A nanobody against a DUF86 domain-containing protein

The starting design is a nanobody that sits against a mostly helical patch of a DUF86 domain-containing protein, where both ends of the target chain meet a stretch from its middle. All structures and binding outcomes here are computed, not measured.

Target sequence: MQRDRAYMLDIIEAAKLAVSYIENKRKEDFLNDIQCQDAVIRRLEIIGEAARRITDETMTAFPSLPWREMIGIRNIMIHEYNDVDLDIVFKTVQKDLPSLIKSLEEILK

Starting nanobody, numbered sequentially rather than by an antibody scheme: EVQLVESGGGVVQPGGSLRLSCVASRIDDSTDVMAWYRQTPGNQRDWLATITYSQEPAYADSVKGRFTVSRDNAKNTVYLQMNSLRPEDTALYYCRDFFWNYWGQGTLVTVSS

Predicted structure:
């Protein structure tokens, strides 16, 4: 179970970095900043990869966490023809990650 | 390292109540998330409830509404209040320090008429 705790800490760290990258940006600024886009997308992919490595036992014990959404985070971002939907990326970071961080920190102290 | 000791098991009639306790001793930082499990012979341990250090609980569907987990951090004790007990609740009940994977020896609950 210590591995699962470490993966949950990795999720927190990646989520905090993604939030920090857009913290002072308007959506238009993000849409015009390829370097920021790449950095944020990488953090979201790290979240998904770490969540995929967490055991079913841990997912069962913390049923209120959005496990399925984290595991499938890349599928959420991809539009038709394998294009990344940058509006969804920005919205995910702005609206969803802060509450995920809070929930995980509550579990891990 | 932590040692966990469960108590409060016994024999109760269907519809009855029991309160289990789990006292953690030789405490270090590893007691921040605690959980309750139960086991019948020949089966794996089933998760019942989890409680965070800040006392947020979660429950398995099979016990939701009948069981309540709580903790007293000053006493390093976790409780499981079991109401409306049924014969199928008969099992050995364990507490667990979840992330560090420490288990108690268990306390037996028998629900029979």
């Amino acid at each position: 179970m210590q591995r699962d705790r470490a993966y949950m800490l990795d999720i927190i760290e990646a989520a905090k970095l993604a939030v920090s990258y857009i913290e002072n940006k308007r959506k238009e600024d993000f849409l015009n900043d390829i370097q920021c886009q790449d950095a944020v997308i990488r953090r979201l992919e790290i979240i998904g990869e770490a969540a995929r490595r967490i055991t079913d036992e841990t997912m069962t014990a913390f049923p209120s966490l959005p496990w399925r959404e984290m595991i499938g985070i890349r599928n959420i971002m991809i539009h038709e023809y394998n294009d990344v939907d940058l509006d969804i990326v920005f919205k995910t970071v702005q609206k969803d990650l802060p509450s995920l961080i809070k929930s995980l920190e509550e579990i891990l102290k | 390292e932590v040692q966990l000791v469960e108590s409060g098991g016994g024999v109760v009639q269907p519809g009855g109540s029991l309160r289990l306790s789990c006292v953690a001793s030789r405490i270090d930082d590893s007691t921040d998330v605690m959980a309750w499990y139960r086991q019948t012979p020949g089966n794996q341990r089933d998760w019942l409830a989890t409680i965070t250090y800040s006392q947020e609980p979660a429950y398995a569907d099979s016990v939701k509404g009948r069981f309540t987990v709580s903790r007293d951090n000053a006493k390093n004790t976790v409780y499981l209040q079991m109401n409306s007990l049924r014969p199928e609740d008969t099992a050995l009940y364990y507490c667990r320090d979840f992330f560090w994977n420490y288990w108690g020896q268990g306390t037996l609950v028998t629900v029979s008429s």

In the binder's CDR3, Phe99 nestles among target Met1, Arg5, Met8, Phe62, Ile107 and Leu108, and its backbone hydrogen-bonds to that of target Gln2. Binder Phe98 lies against target Met1, Thr58, Ala61 and Phe62, while binder Arg96 forms a salt bridge with target Glu57. CDR1 and CDR2 reach target Glu106, Ile107 and Lys109, and framework Trp47 rests on target Thr60, Ala61 and Pro63. This design is the first lead, and every change below is made in the binder.

Should p.Asp32Tyr+p.Thr50Tyr+p.Tyr53Gln+p.Ser54Tyr be adopted, the target is predicted to be held far more weakly. No reliable pose emerges. Bulky rings replace small side chains that met target Lys109, Ala61 and Glu106, so crowding is plausible, but no single change can be blamed.

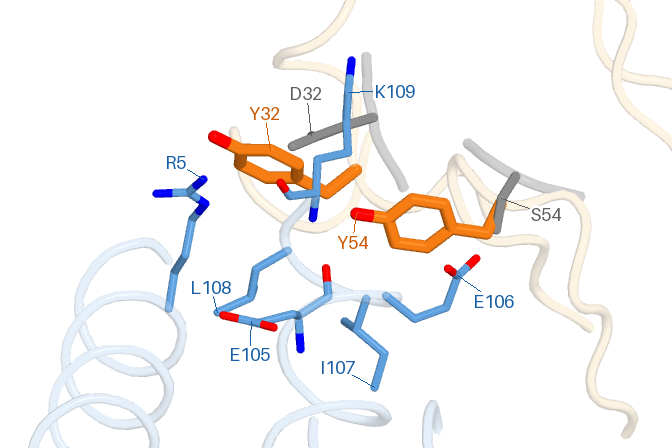
Changes p.Asp32Tyr and p.Ser54Tyr overlaid on the lead's pose near target Glu106 and Lys109, with old side chains gray, new ones orange and target residues blue. The close-ups each come from a single predicted structure, whose polar contacts are dashed; a bond that most other predictions lack is treated as absent in the text.

Carrying p.Thr50Pro+p.Phe98Ile+p.Phe99Leu+p.Trp100Leu, the modelled complex appears far less stable than the current lead. The binder cannot be placed with confidence. Proline lacks the hydroxyl of Thr50, which hydrogen-bonded to the backbone of target Ala61, and the smaller aliphatic side chains probably cover less surface than the CDR3 rings.

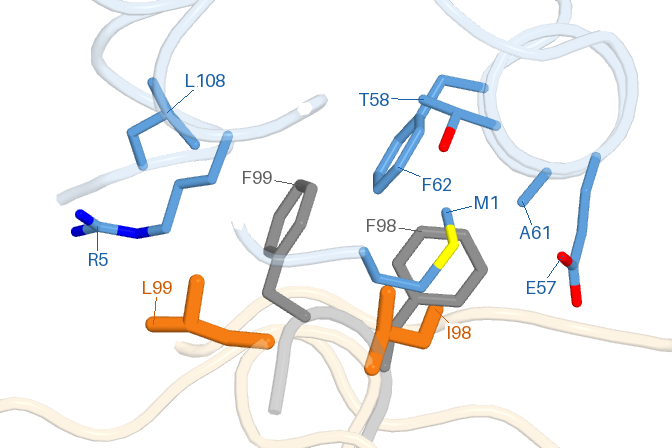
Changes p.Phe99Leu and p.Phe98Ile overlaid on the lead's pose near target Met1, Phe62 and Leu108.

For p.Ser54His, predicted binding is about steady. Serine hydrogen-bonded to target Glu106; histidine bonds to that residue's backbone and leans on target Lys109. Binder Thr52 and Glu56 lose their own contacts with Glu106, so gains and losses may cancel. The lead keeps serine.

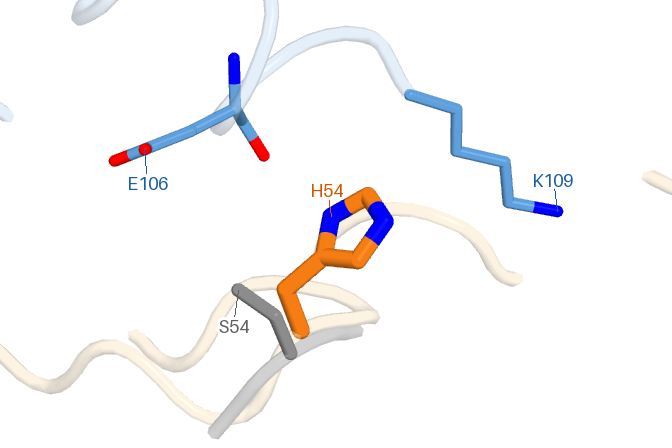
Change p.Ser54His beside target Glu106 and Lys109.

If the binder undergoes p.Val33Ile+p.Tyr53His+p.Arg96Asn+p.Phe99Tyr, its complex is expected to form far less readily. Its position is uncertain. Asparagine cannot supply the charge that paired with target Glu57, and both Val33 and Phe99, which met target Phe62 and Ile107, are enlarged. Any of these could contribute.

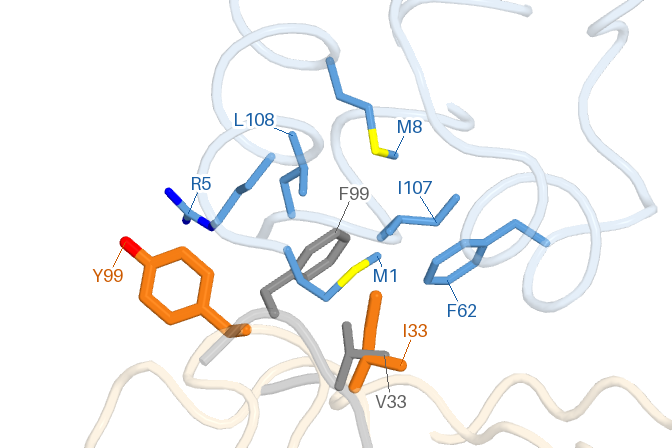
Changes p.Phe99Tyr and p.Val33Ile overlaid on the lead's pose near target Met8, Phe62 and Ile107.

Should p.Asp32Gly be adopted, the predicted hold on the target weakens. This CDR1 aspartate lay against target Lys109, whereas glycine makes no lasting contact. Binder Tyr53 also leaves Lys109, and binder Thr52 loses its hydrogen bond to target Glu106, suggesting that this edge loosens when nothing else is changed.

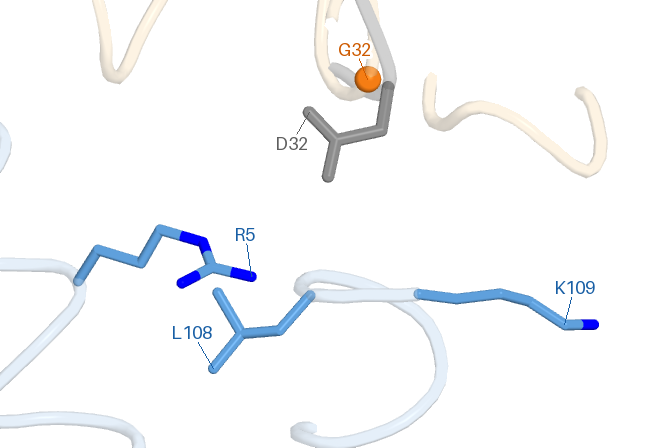
Change p.Asp32Gly near target Arg5, Leu108 and Lys109.

Carrying p.Asp32Gly+p.Tyr53Lys+p.Pro57Ala+p.Ala58Ser, the modelled complex appears more stable than the current lead. Binder Gly32 and Lys53 only graze target Lys109, Ala57 stays clear of the target, and Ser58 rests on target Pro63 as alanine did. Meanwhile, binder Thr52 gains packing against target Glu106, and Ser54 gains hydrogen bonds to Glu106 and Lys109. CDR2 may have settled differently. Since p.Asp32Gly alone was unfavorable, the gain presumably needs one or more of its companions. This design becomes the lead, with all four changes carried forward.

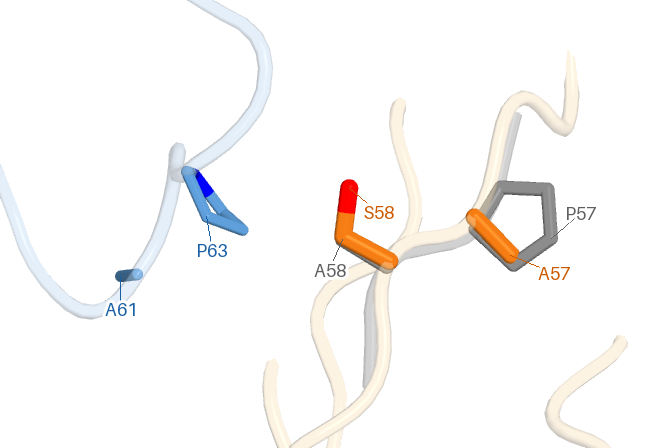
Changes p.Ala58Ser and p.Pro57Ala near target Ala61 and Pro63.

For p.Val33Met, predicted binding is much lower. Methionine meets target Phe62 and Ile107 just as valine did, but binder Thr52 parts from Ile107 and binder Ser58 from target Pro63. The longer side chain may prop the surfaces apart.

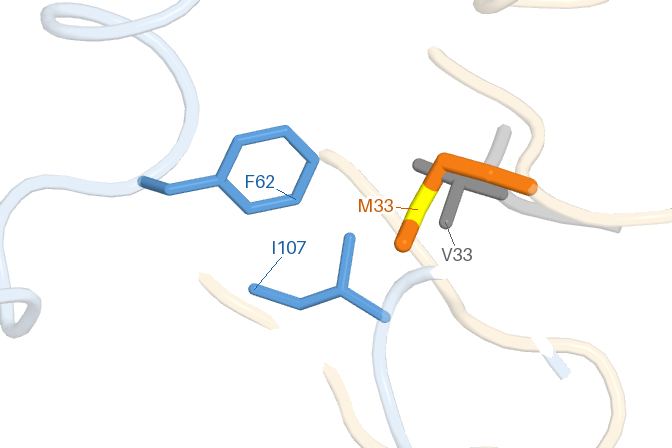
Change p.Val33Met beside target Phe62 and Ile107.

If the binder undergoes p.Phe99Leu, its complex is expected to form much less readily. Of the pocket that surrounded phenylalanine, leucine reaches only target Leu108. The backbone bonding to target Gln2 disappears, as does the contact of binder Thr52 with target Ile107. Hydrophobicity alone seems insufficient without the ring's length and flat face.

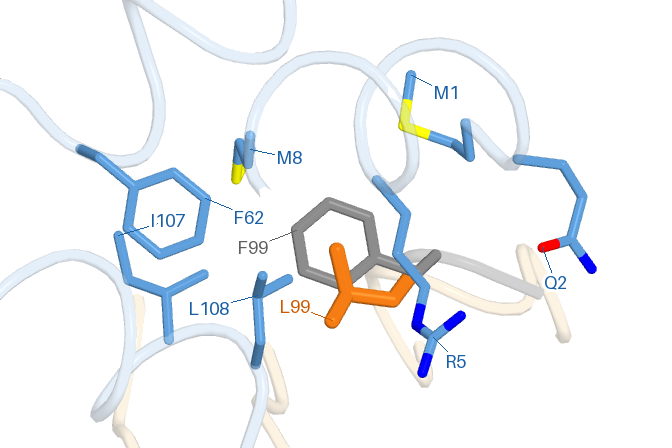
Change p.Phe99Leu among target Met1, Gln2, Met8, Phe62 and Leu108.

Should p.Phe99Tyr be adopted, the target is predicted to be held far more weakly. Adding just a hydroxyl leaves no dependable pose. The pocket lined by target Met8, Phe62, Ile107 and Leu108 probably has neither room nor a hydrogen-bond partner for it.

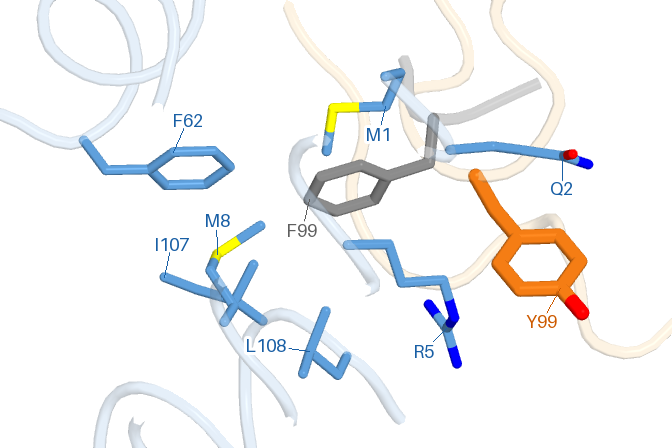
Change p.Phe99Tyr among target Met8, Phe62, Ile107 and Leu108.

Carrying p.Gly32Leu+p.Glu56Asp+p.Arg96Ala+p.Phe98Ile, the modelled complex appears far less stable than the current lead. With the pose unresolved, the new contacts are unknown. Likely costs are the missing charge opposite target Glu57 and the missing ring over target Ala61 and Phe62.

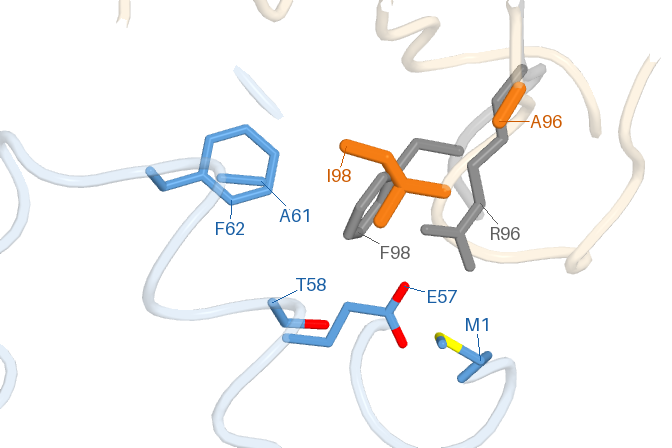
Changes p.Phe98Ile and p.Arg96Ala near target Glu57, Ala61 and Phe62.

For p.Thr52Pro+p.Glu56Pro+p.Arg96Gly+p.Asn101Ser, predicted binding is much lower. Binder Pro52 only brushes target Glu106 and Ile107, where threonine sat closely, and Pro56 loses touch with Glu106. Gly96 gives up the salt bridge, and binder Ser54 loses its hydrogen bonds. New contacts from binder Gln55 to target Glu106 and Ile107, and from binder Ser58 to the backbone of target Ala61, apparently cannot compensate.

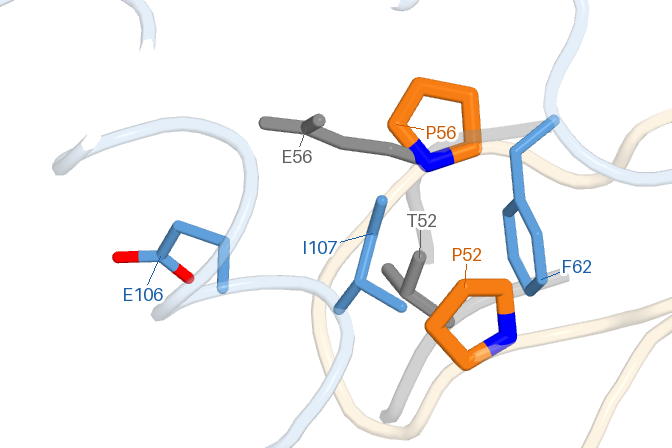
Changes p.Thr52Pro and p.Glu56Pro near target Phe62, Glu106 and Ile107.

If the binder undergoes p.Val33Thr+p.Arg96Ser+p.Phe98Tyr+p.Phe99Leu, its complex is expected to form far less readily. No trustworthy arrangement is found. Leucine at position 99 was already costly alone, so this says little about the hydroxyls introduced near target Phe62 and Glu57.

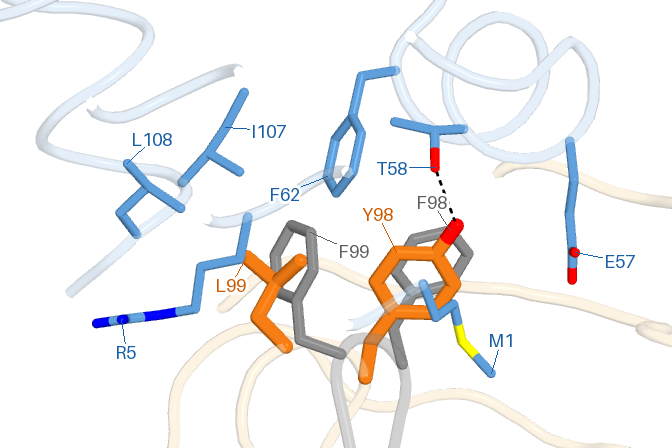
Changes p.Phe99Leu and p.Phe98Tyr near target Met1, Thr58, Phe62 and Leu108.

Should p.Val33Ala+p.Lys53Tyr+p.Glu56Asn+p.Phe98Tyr be adopted, the predicted hold on the target weakens greatly. The pose is unsettled even though binder Arg96 and Phe99 remain. Asparagine removes a negative charge near target Glu106, but any benefit may be outweighed by alanine leaving a gap at target Ile107 or tyrosine fitting poorly near target Phe62.

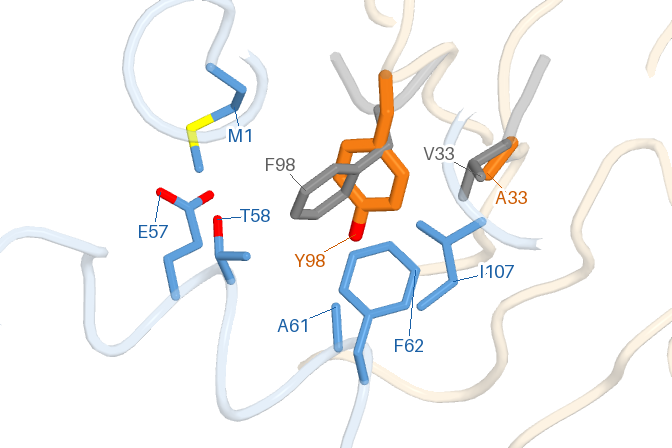
Changes p.Phe98Tyr and p.Val33Ala overlaid on the lead's pose near target Ala61, Phe62 and Ile107.

Carrying p.Arg96Met, the modelled complex appears much less stable than the current lead. Methionine is long but uncharged, and only skims target Glu57. Across the interface, binder Thr52 and Ser54 also lose contacts with target Glu106 and Lys109. The salt bridge therefore seems to help position the whole binder.

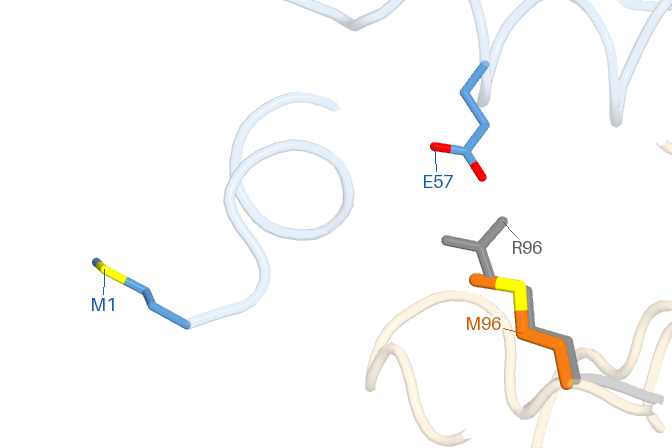
Change p.Arg96Met near target Met1 and Glu57.

For p.Gly32Glu+p.Val33Ile+p.Glu56Lys+p.Phe99Tyr, predicted binding is far lower. Binder Glu32 and Lys56 could in principle complement target Lys109 and Glu106, but there is no convincing pose in which to check. Tyrosine at position 99, disruptive alone, could account for the result.

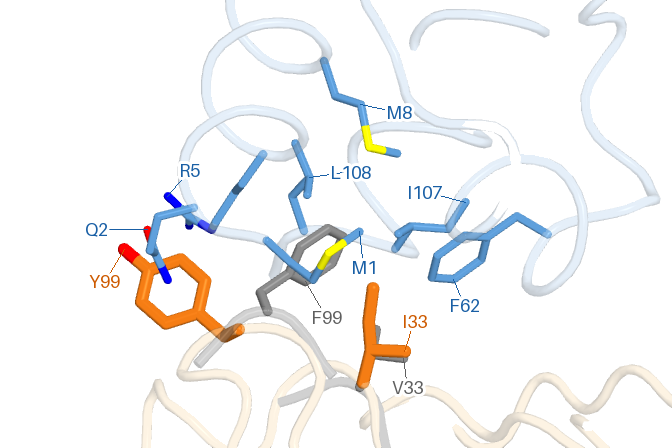
Changes p.Phe99Tyr and p.Val33Ile overlaid on the lead's pose near target Met8, Phe62 and Ile107.

If the binder undergoes p.Phe98Met, its complex is expected to form much less readily. Methionine loses target Met1 and Thr58 and scarcely reaches target Ala61 and Phe62. CDR2 also gives up contacts with target Glu106 and Ile107. A flexible chain seems a poor substitute for a broad, rigid ring here.

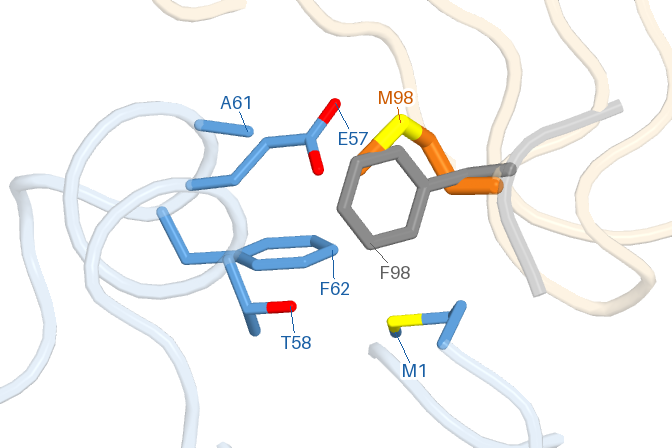
Change p.Phe98Met near target Met1, Thr58, Ala61 and Phe62.

Should p.Thr52Leu be adopted, the target is predicted to be held more tightly. Leucine lies against target Glu106 and Ile107 as threonine did, but cannot hydrogen-bond to Glu106. Binder Ser54 loses its bonds to target Glu106 and Lys109 too. The contacts alone do not explain the gain, though a larger nonpolar side chain may cover Ile107 better, and exposed hydrogen bonds often add little because water competes for them. The change is carried forward into a new lead.

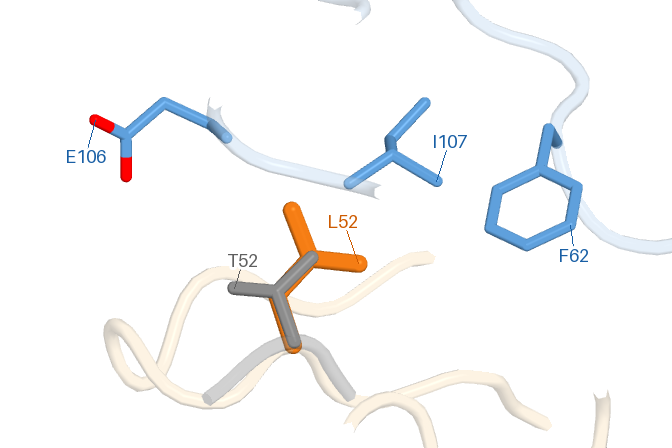
Change p.Thr52Leu beside target Phe62, Glu106 and Ile107.

Carrying p.Ser54Arg+p.Arg96Gly+p.Phe98Leu+p.Phe99Trp, the modelled complex appears far less stable than the current lead. The binder finds no well-defined position. The charge facing target Glu57 is gone, leucine offers less surface to target Ala61 and Phe62, and tryptophan may overfill the neighboring pocket. These effects cannot be separated.

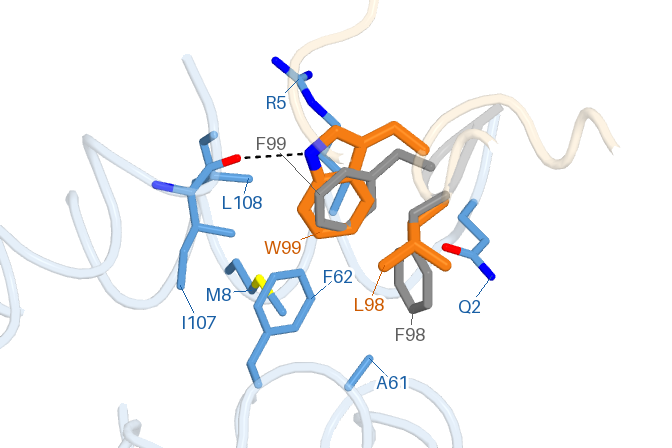
Changes p.Phe99Trp and p.Phe98Leu overlaid on the lead's pose near target Met8, Ala61, Phe62 and Leu108.

The best design overall is p.Asp32Gly+p.Thr52Leu+p.Tyr53Lys+p.Pro57Ala+p.Ala58Ser. It is predicted to bind better than the start, with a confidently modelled interface.

Final sequence: EVQLVESGGGVVQPGGSLRLSCVASRIDDSTGVMAWYRQTPGNQRDWLATILKSQEASYADSVKGRFTVSRDNAKNTVYLQMNSLRPEDTALYYCRDFFWNYWGQGTLVTVSS

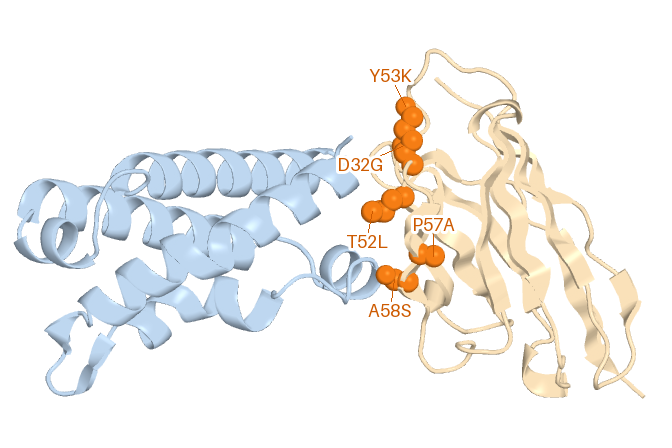
The whole final complex, with the target pale blue, the binder pale orange and side chains that differ from the start as orange spheres.

For this target, the predictions favor phenylalanine at binder positions 98 and 99 and compact valine at 33, all gathered around target Phe62, with arginine at 96 to pair with target Glu57. Binder Trp47, Thr50 and Trp100 keep their contacts, but none was tested alone. The room for improvement appears to lie mainly in CDR2, where leucine at 52 suits target Ile107 and hydrogen bonds to target Glu106 and Lys109 seem dispensable. The predictions argue against methionine at 33, loss of the positive charge at 96, an aliphatic side chain at 98 or 99, and even an added hydroxyl at 99.